# Antibody variants against a DUF4258 domain-containing protein

The target is a bacterial DUF4258 domain-containing protein. Its site spans helices, strands and loops, mixing charged side chains with nonpolar patches.

Target sequence: MNYDTIRQCVQGCRFTDHARREMETEPLGRISVDEILGVLDSGGIIEEYPDDGPYPSCLIFGRTQEGRPLHVVCAPVVDEGRLIIITVYQPDPARWEADWRRRKVR

Starting antibody Fv: VH: EVQLVQSGAEVKKPGASVKVSCKASGYTFTDRWMHWVRQAPGQGLEWIGYINLRIGEITYRRKFQGRVTMTADTSTSTVYMELSSLRSEDTAVYYCARAKSKTNVLSPFDYWGQGTLVTVSS VL: DVQVTQSPSSLSASVGDRVTITCRSSQSVDEQDLMDLLSWYLHKPGKAPQLLIYEASKRASGVPDRFSGSGSGTDFTLTISSLQPEDFATYYCQQTQSEPLTFGQGTKVEIK

Structure prediction before any mutation:
Amino acid sequence: MNYDTIRQCVQGCRFTDHARREMETEPLGRISVDEILGVLDSGGIIEEYPDDGPYPSCLIFGRTQEGRPLHVVCAPVVDEGRLIIITVYQPDPARWEADWRRRKVR
Amino acid sequence: EVQLVQSGAEVKKPGASVKVSCKASGYTFTDRWMHWVRQAPGQGLEWIGYINLRIGEITYRRKFQGRVTMTADTSTSTVYMELSSLRSEDTAVYYCARAKSKTNVLSPFDYWGQGTLVTVSS
Amino acid sequence: DVQVTQSPSSLSASVGDRVTITCRSSQSVDEQDLMDLLSWYLHKPGKAPQLLIYEASKRASGVPDRFSGSGSGTDFTLTISSLQPEDFATYYCQQTQSEPLTFGQGTKVEIK
């Protein structure tokens, strides 16, 4: 999966009920749709889940305009022109390295 | 080769607490959500909540809020569920269950532990 | 909360019979008009539940072809085309579209 696939689908961005709940309940502050769209525009894929169902998905890291690090898990559904936002969160520094791309080894 | 192995049966008095363990093997422990489900005698399956080891978030079904605590030890690949202030209606078989999806909690459970019977009796 | 209701609560059948179990949800479990987040499990006393069907109609790994799922939105069906001795069990549907995740009451399939 490359980032052009994400861009093709971003106009059809849709949120799962779980993603919407995570946005409202994020411990480090509510995450807005505009913040997510900004991360989708300027971010990069840091993990891929080609065997994950119902559609292949990926983890995107990016920063909001205010510099807030966000992780966005999404699945592009190219045939439908949709990007399903599955999970959104601000990465926990106890679990992620300072670059927000690599998981801390436990 | 994926296995979820739970701790043994427990007998408790009302008001006590129980801590059930679930040891995972055969996959990367932090890649999947872990759920807990119980079945009281003669009843159906009841979802309790989950722990997401990937992002460190925990959700409890509202009914259990304040009585249940889920924790994990990544060094031993073990998830724990502790239920406090036990009542007779908490008598059930408790299961851990792994989410099929690596990223979506809204997925079915593809592997289950063998179950742990918790009996609460006076 | 999304409630899921199974019918019948029990049935008696013989080996070789076609068995149909229904599951109705109180709200649509169709995620984004793309998939139905409805699953079916088989459960025998003393054993862990076993996933049979996910996304309404997809068979889990190792599940025989005699098991099939159908339906969309709020109405779903599990069909066992030719009942085998190992299929006498209790069957549960589960919706995972919204929290709390909820199971049906179960359908016990007994030998006639």
């Amino acid at each position: 999966m490359n980032y052009d696939t994400i861009r093709q689908c971003v106009q059809g961005c849709r949120f799962t009920d779980h993603a919407r709940r995570e946005m409202e309940t994020e411990p480090l502050g509510r995450i807005s749709v505009d913040e997510i769209l900004g991360v989708l525009d300027s971010g990069g894929i840091i993990e891929e889940y080609p065997d994950d169902g119902p559609y292949p998905s990926c983890l995107i890291f990016g920063r909001t305009q205010e510099g807030r690090p966000l992780h966005v898990v999404c699945a592009p559904v190219v045939d439908e022109g949709r990007l399903i936002i599955i999970t959104v969160y601000q990465p926990d520094p106890a679990r992620w390295e300072a670059d927000w791309r690599r998981r801390k080894v436990r | 080769e994926v296995q979820l192995v739970q701790s043994g049966a427990e007998v408790k008095k009302p008001g006590a607490s129980v801590k059930v363990s679930c040891k995972a093997s055969g996959y990367t422990f932090t890649d999947r959500w872990m759920h807990w489900v119980r079945q009281a005698p003669g009843q159906g399956l009841e979802w309790i909540g989950y722990i997401n080891l990937r992002i460190g978030e925990i959700t409890y079904r509202r009914k259990f809020q304040g009585r249940v605590t889920m924790t994990a030890d990544t060094s031993t690949s073990t998830v724990y569920m502790e239920l406090s202030s036990l009542r007779s209606e908490d008598t059930a078989v408790y299961y851990c269950a792994r989410a099929k999806s690596k990223t979506n909690v809204l997925s079915p459970f593809d592997y289950w532990g063998q179950g742990t019977l918790v009996t609460v009796s006076s | 909360d999304v409630q899921v209701t199974q019918s019948p609560s029990s049935l008696s059948a013989s080996v070789g019979d076609r068995v149909t179990i229904t599951c109705r949800s109180s709200q649509s479990v169709d995620e984004q008009d793309l998939m139905d987040l409805l699953s079916w499990y088989l459960h025998k006393p003393g054993k862990a539940p076993q996933l049979l069907i996910y996304e309404a109609s997809k068979r889990a790994s190792g599940v025989p072809d005699r098991f099939s799922g159908s339906g969309s939105g709020t109405d779903f069906t599990l069909t066992i085309s030719s009942l085998q001795p190992e299929d006498f069990a209790t069957y549960y549907c589960q919706q995972t579209q919204s929290e709390p995740l909820t199971f049906g009451q179960g359908t016990k399939v007994e030998i006639k």

Residues are numbered sequentially along each chain, not by an antibody convention. All structures and binding changes are computed, not measured in the laboratory.

## Light methionine 35 to valine

For light methionine 35 to valine, the model expects binding to rise. Both side chains rest against target Pro54 from CDR-L1, while light Gln97 loses a hydrogen bond to target Asp17. The contacts do not explain the gain. Valine is kept.

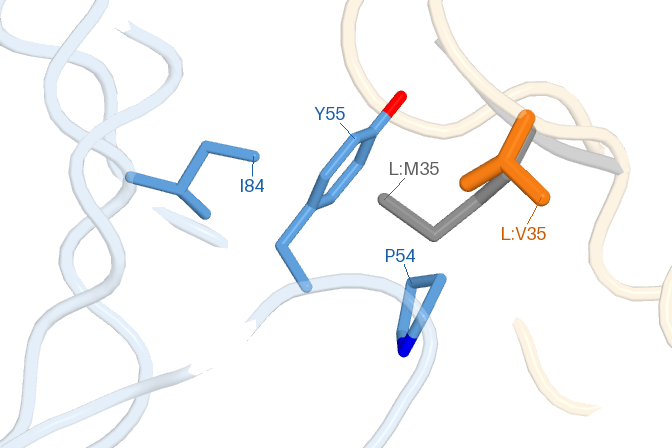
Light methionine 35 to valine near target Pro54, Tyr55 and Ile84, with the old side chain gray, the new one orange and target residues blue. Only one of the repeated predictions is pictured each time, with dashes for its possible hydrogen bonds; the text goes by what most predictions agree on, which may be fewer bonds.

## Light glutamine 32 to phenylalanine

Relative to the best design so far, light glutamine 32 to phenylalanine strengthens the predicted association. Glutamine lies against target Arg14 and Ile84 and hydrogen-bonds to the Phe15 backbone. The ring trades that bond for added packing against target Phe15 and Thr16, and the backbone bond to Arg82 survives. Broader coverage probably outweighs the lost bond, and the edit is kept.

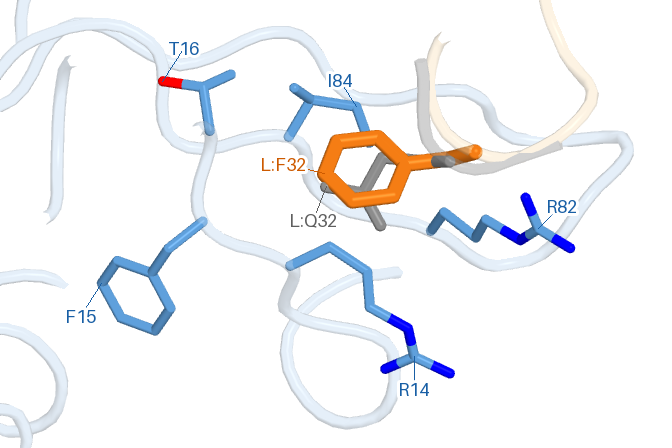
Light glutamine 32 to phenylalanine with target Arg14, Phe15, Thr16, Arg82 and Ile84.

## Light leucine 34 to phenylalanine

The light leucine 34 to phenylalanine mutant is predicted to be affinity-reducing. Both CDR-L1 residues touch target Tyr55, Val77 and Glu80. The ring reaches target Arg82 but loses Ile84 and a backbone hydrogen bond to Tyr55, suggesting that a branched side chain fits this patch better. Leucine stays.

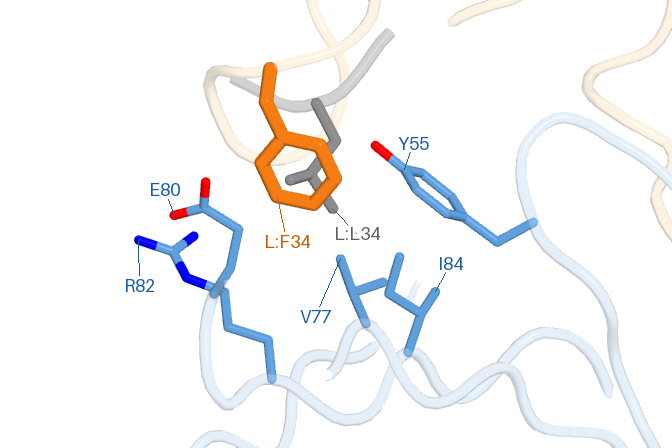
Light leucine 34 to phenylalanine with target Tyr55, Val77, Glu80, Arg82 and Ile84.

## Heavy glutamate 57 to arginine

Heavy glutamate 57 to arginine improves computed affinity for the target. In CDR-H2, glutamate places a negative charge beside target Glu22. Arginine instead forms salt bridges with target Glu22 and Glu26 and touches Pro27. Turning repulsion into attraction is the likely benefit, and arginine is carried forward.

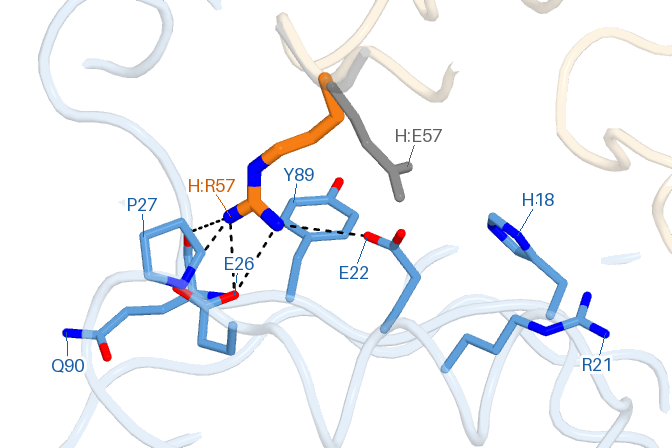
Heavy glutamate 57 to arginine with target Glu22, Glu26 and Pro27.

## Light glutamine 97 to lysine

For light glutamine 97 to lysine, binding is expected to rise. This CDR-L3 glutamine now only grazes target Asp17, whereas lysine forms a salt bridge with it and light Ser98 adds a hydrogen bond. Engaging the aspartate apparently outweighs losses elsewhere, including the bridge from heavy Arg57 to target Glu22. Lysine is kept.

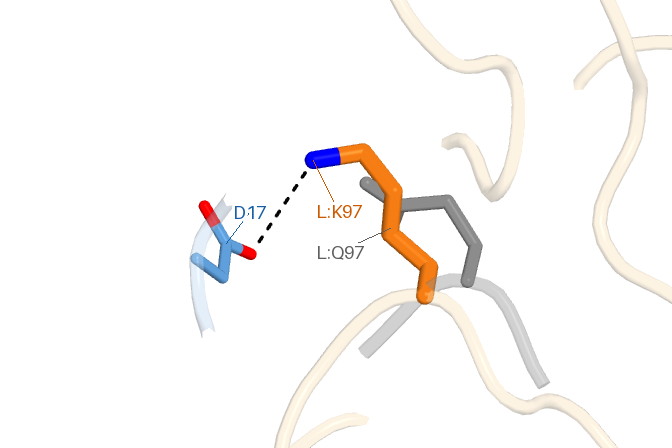
Light glutamine 97 to lysine with target Asp17.

## Heavy arginine 54 to glutamine

Relative to the best design so far, heavy arginine 54 to glutamine leaves the modelled association about the same. Glutamine gives up a salt bridge with target Glu47 and contact with Tyr49, but also removes a positive charge near target Arg103. These effects may cancel. Arginine stays.

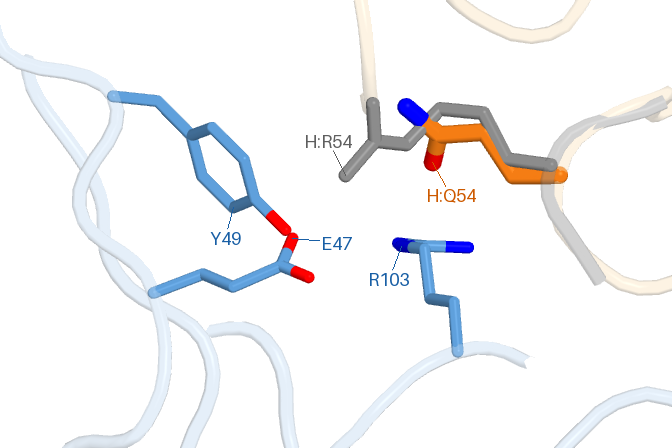
Heavy arginine 54 to glutamine with target Glu47, Tyr49 and Arg103.

## Heavy glycine 56 to glutamate

The prediction classes heavy glycine 56 to glutamate as affinity-neutral. Glycine hardly reaches target Arg95, while glutamate lies against it and forms a salt bridge. Heavy Leu53, however, loses its backbone hydrogen bond to that arginine, possibly offsetting the gain. The edit is dropped.

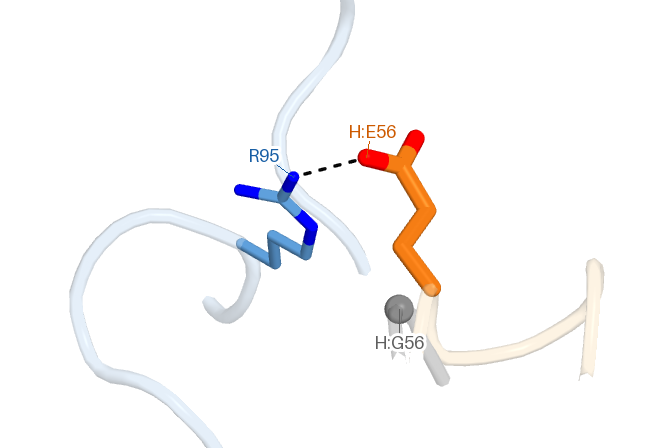
Heavy glycine 56 to glutamate with target Arg95.

## Heavy valine 105 to alanine

Heavy valine 105 to alanine leaves predicted affinity essentially as is. Shortening this CDR-H3 side chain removes most of its contact with target His18, but heavy Asn104 now touches the histidine and may compensate. Valine is retained.

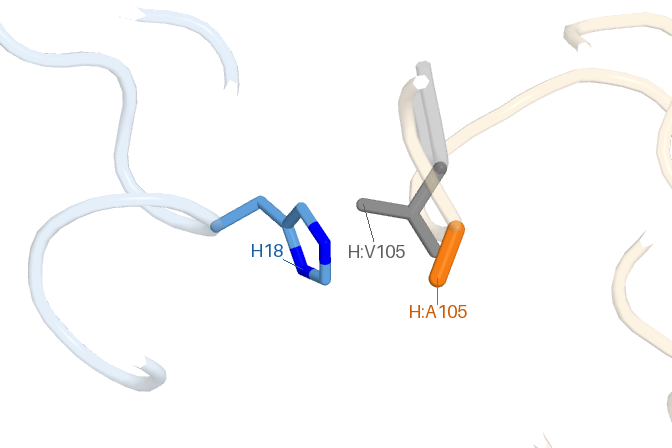
Heavy valine 105 to alanine with target His18.

## Heavy threonine 59 to serine

For heavy threonine 59 to serine, the model expects binding to hold. Threonine skims target Arg21 and Glu22. Serine hydrogen-bonds to Arg21, and heavy Arg57 regains its bridge to Glu22. Why these additions bring no benefit is unclear, and threonine stays.

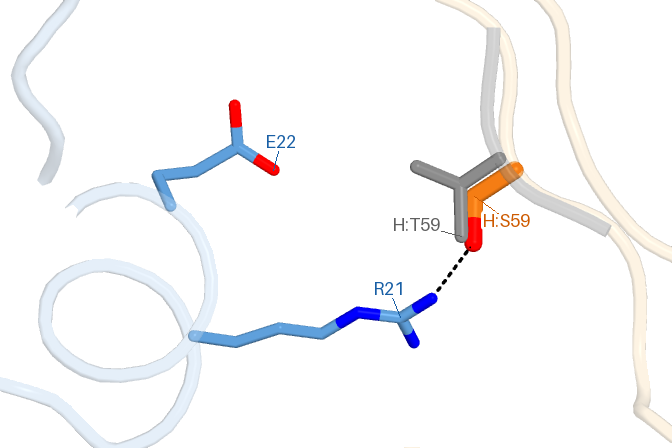
Heavy threonine 59 to serine with target Arg21 and Glu22.

## Heavy arginine 57 to tyrosine

Against the best design so far, heavy arginine 57 to tyrosine weakens the predicted association. Tyrosine adds packing against target Pro27 and Tyr89 but replaces the Glu26 salt bridge with a hydrogen bond. Since arginine outperforms both glutamate and tyrosine, this acidic patch seems to prefer positive charge. Arginine remains.

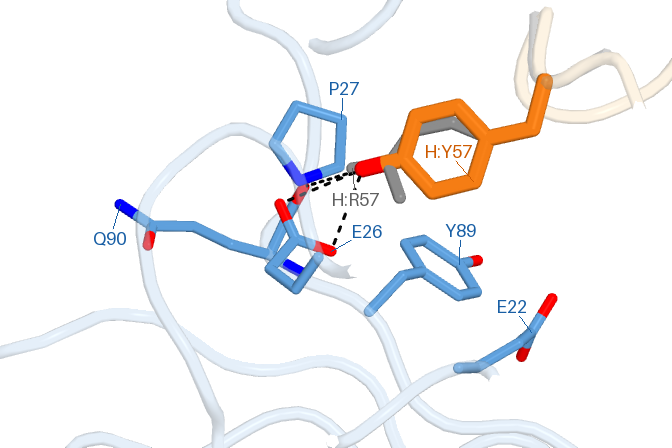
Heavy arginine 57 to tyrosine with target Glu22, Glu26, Pro27, Tyr89 and Gln90.

## Heavy serine 101 to phenylalanine and light glutamate 31 to arginine

The mutant combining heavy serine 101 to phenylalanine with light glutamate 31 to arginine is computed to be affinity-neutral. Phenylalanine exchanges a hydrogen bond to target Asp52 for packing against Gly53 and Pro54. Arginine loses glutamate's bond to target Tyr55 and only brushes Thr16 and Asp17. Their effects cannot be separated, and neither is kept.

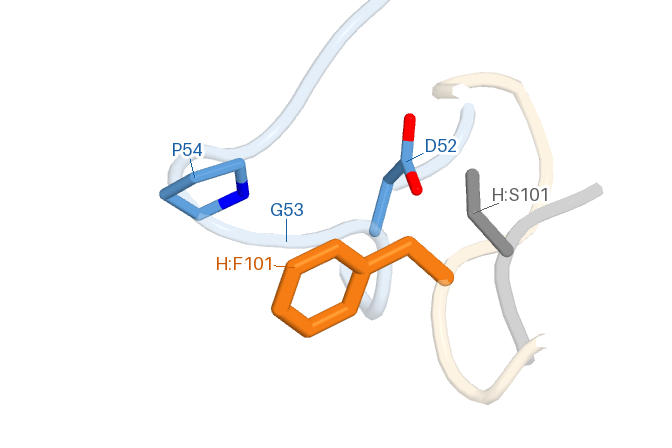
Heavy serine 101 to phenylalanine with target Asp52, Gly53 and Pro54.

## Heavy threonine 103 to leucine and valine 105 to proline

Heavy threonine 103 to leucine with heavy valine 105 to proline leaves expected affinity much as it is. Leucine preserves the packing against target Tyr49 and Val73 but loses threonine's hydrogen bonding to Asp52. Proline, like valine, meets target His18. New polar contacts from CDR-H2 may balance the losses. Neither edit is adopted.

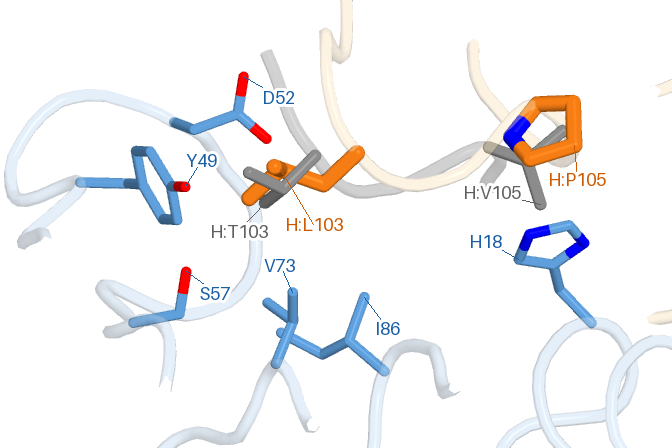
Heavy threonine 103 to leucine and valine 105 to proline with target His18, Tyr49, Asp52 and Val73.

## Heavy serine 101 to glycine and light glutamate 31 to leucine

For heavy serine 101 to glycine with light glutamate 31 to leucine, the model expects binding to rise. Glycine gives up the hydrogen bond to target Asp52, and leucine trades a bond to target Tyr55 for nonpolar contact with Ile84. Heavy Arg57 recovers its bridge to target Glu22, while heavy Arg54 loses its bridge to target Glu47. Covering Ile84 may help, but neither edit is tested alone. Both are kept.

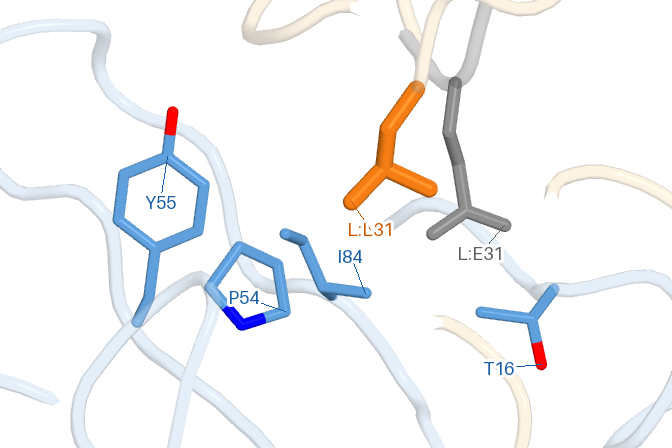
Light glutamate 31 to leucine with target Thr16, Pro54, Tyr55 and Ile84.

## Heavy arginine 54 to leucine and threonine 103 to leucine

Relative to the best design so far, heavy arginine 54 to leucine with heavy threonine 103 to leucine weakens the modelled association. Heavy Leu54 touches target Arg103 but loses the backbone bond to it and the contact with Tyr49. Heavy Leu103 still meets target Tyr49 and Val73 but lacks a hydroxyl for Asp52. Each position tolerates change in earlier steps, so the cost may reflect leucine at 54, the pairing or the altered background. Both edits are dropped.

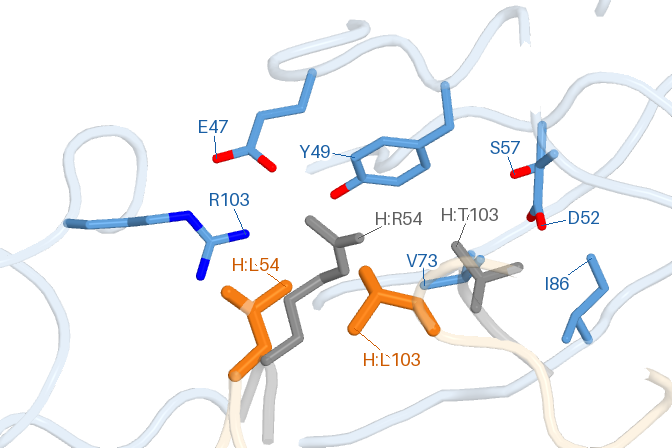
Heavy arginine 54 to leucine and threonine 103 to leucine with target Tyr49, Asp52, Val73 and Arg103.

## Heavy lysine 102 to glutamine

Heavy lysine 102 to glutamine is predicted to be affinity-neutral. Both residues bond to target Asp52 through their own backbone, and glutamine adds packing and a bond to the aspartate's backbone. The shared interaction may matter more than the side chain. Lysine stays.

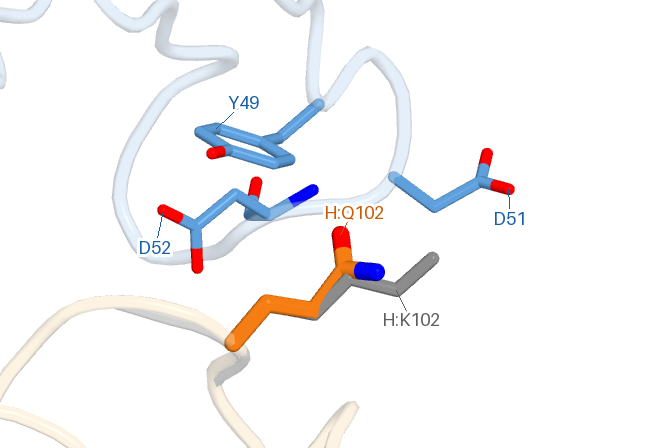
Heavy lysine 102 to glutamine with target Tyr49, Asp51 and Asp52.

## Heavy valine 105 to isoleucine

Heavy valine 105 to isoleucine leaves computed affinity about as is. The larger side chain rests on target His18 as valine does and finds no new partner. Alongside alanine and proline, this suggests a tolerant position. Valine stays.

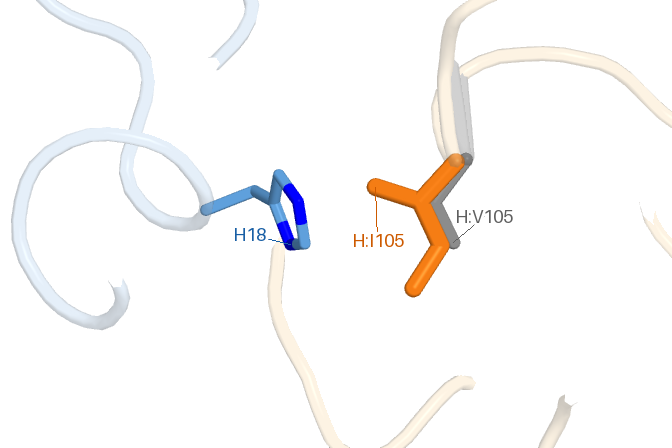
Heavy valine 105 to isoleucine with target His18.

## The best design and what the target favors

The best design carries heavy Arg57 and Gly101 with light Leu31, Phe32, Val35 and Lys97. It is predicted to bind far better than the start.

Final sequences: VH: EVQLVQSGAEVKKPGASVKVSCKASGYTFTDRWMHWVRQAPGQGLEWIGYINLRIGRITYRRKFQGRVTMTADTSTSTVYMELSSLRSEDTAVYYCARAKGKTNVLSPFDYWGQGTLVTVSS VL: DVQVTQSPSSLSASVGDRVTITCRSSQSVDLFDLVDLLSWYLHKPGKAPQLLIYEASKRASGVPDRFSGSGSGTDFTLTISSLQPEDFATYYCQQTKSEPLTFGQGTKVEIK

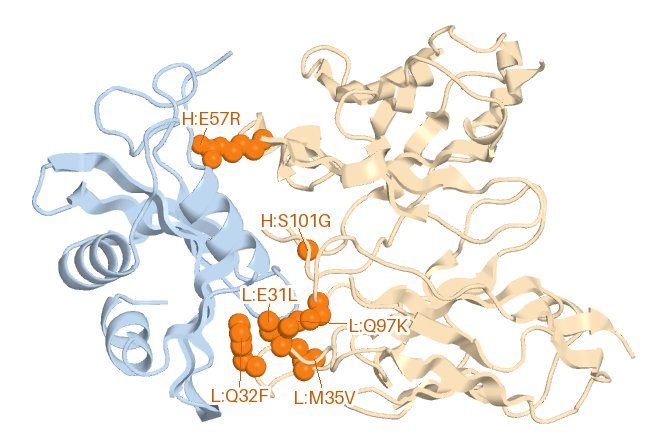
The final complex, with the target pale blue, the binder pale orange and side chains that differ from the start as orange spheres.

In the light chain, the predictions favor a nonpolar CDR-L1: an aromatic ring at 32 over target Arg14 to Thr16, leucine at 34 against target Val77 and Ile84, and compact valine at 35 on target Pro54. Light Leu31 is supported only together with heavy Gly101.

They also favor positive charge facing acidic residues, with heavy Arg57 at target Glu22 and Glu26, and light Lys97 near target Asp17, although that salt bridge is absent from the final model. Heavy Thr103 at target Asp52 and Val73, and the untested heavy Trp33, heavy Tyr50 and light Glu99 around target His18, supply further contacts.

Heavy positions 56, 59, 102 and 105 accept the substitutions tried without predicted gain. The predictions disfavor phenylalanine at light 34, glutamate or tyrosine at heavy 57, and paired leucines at heavy 54 and 103.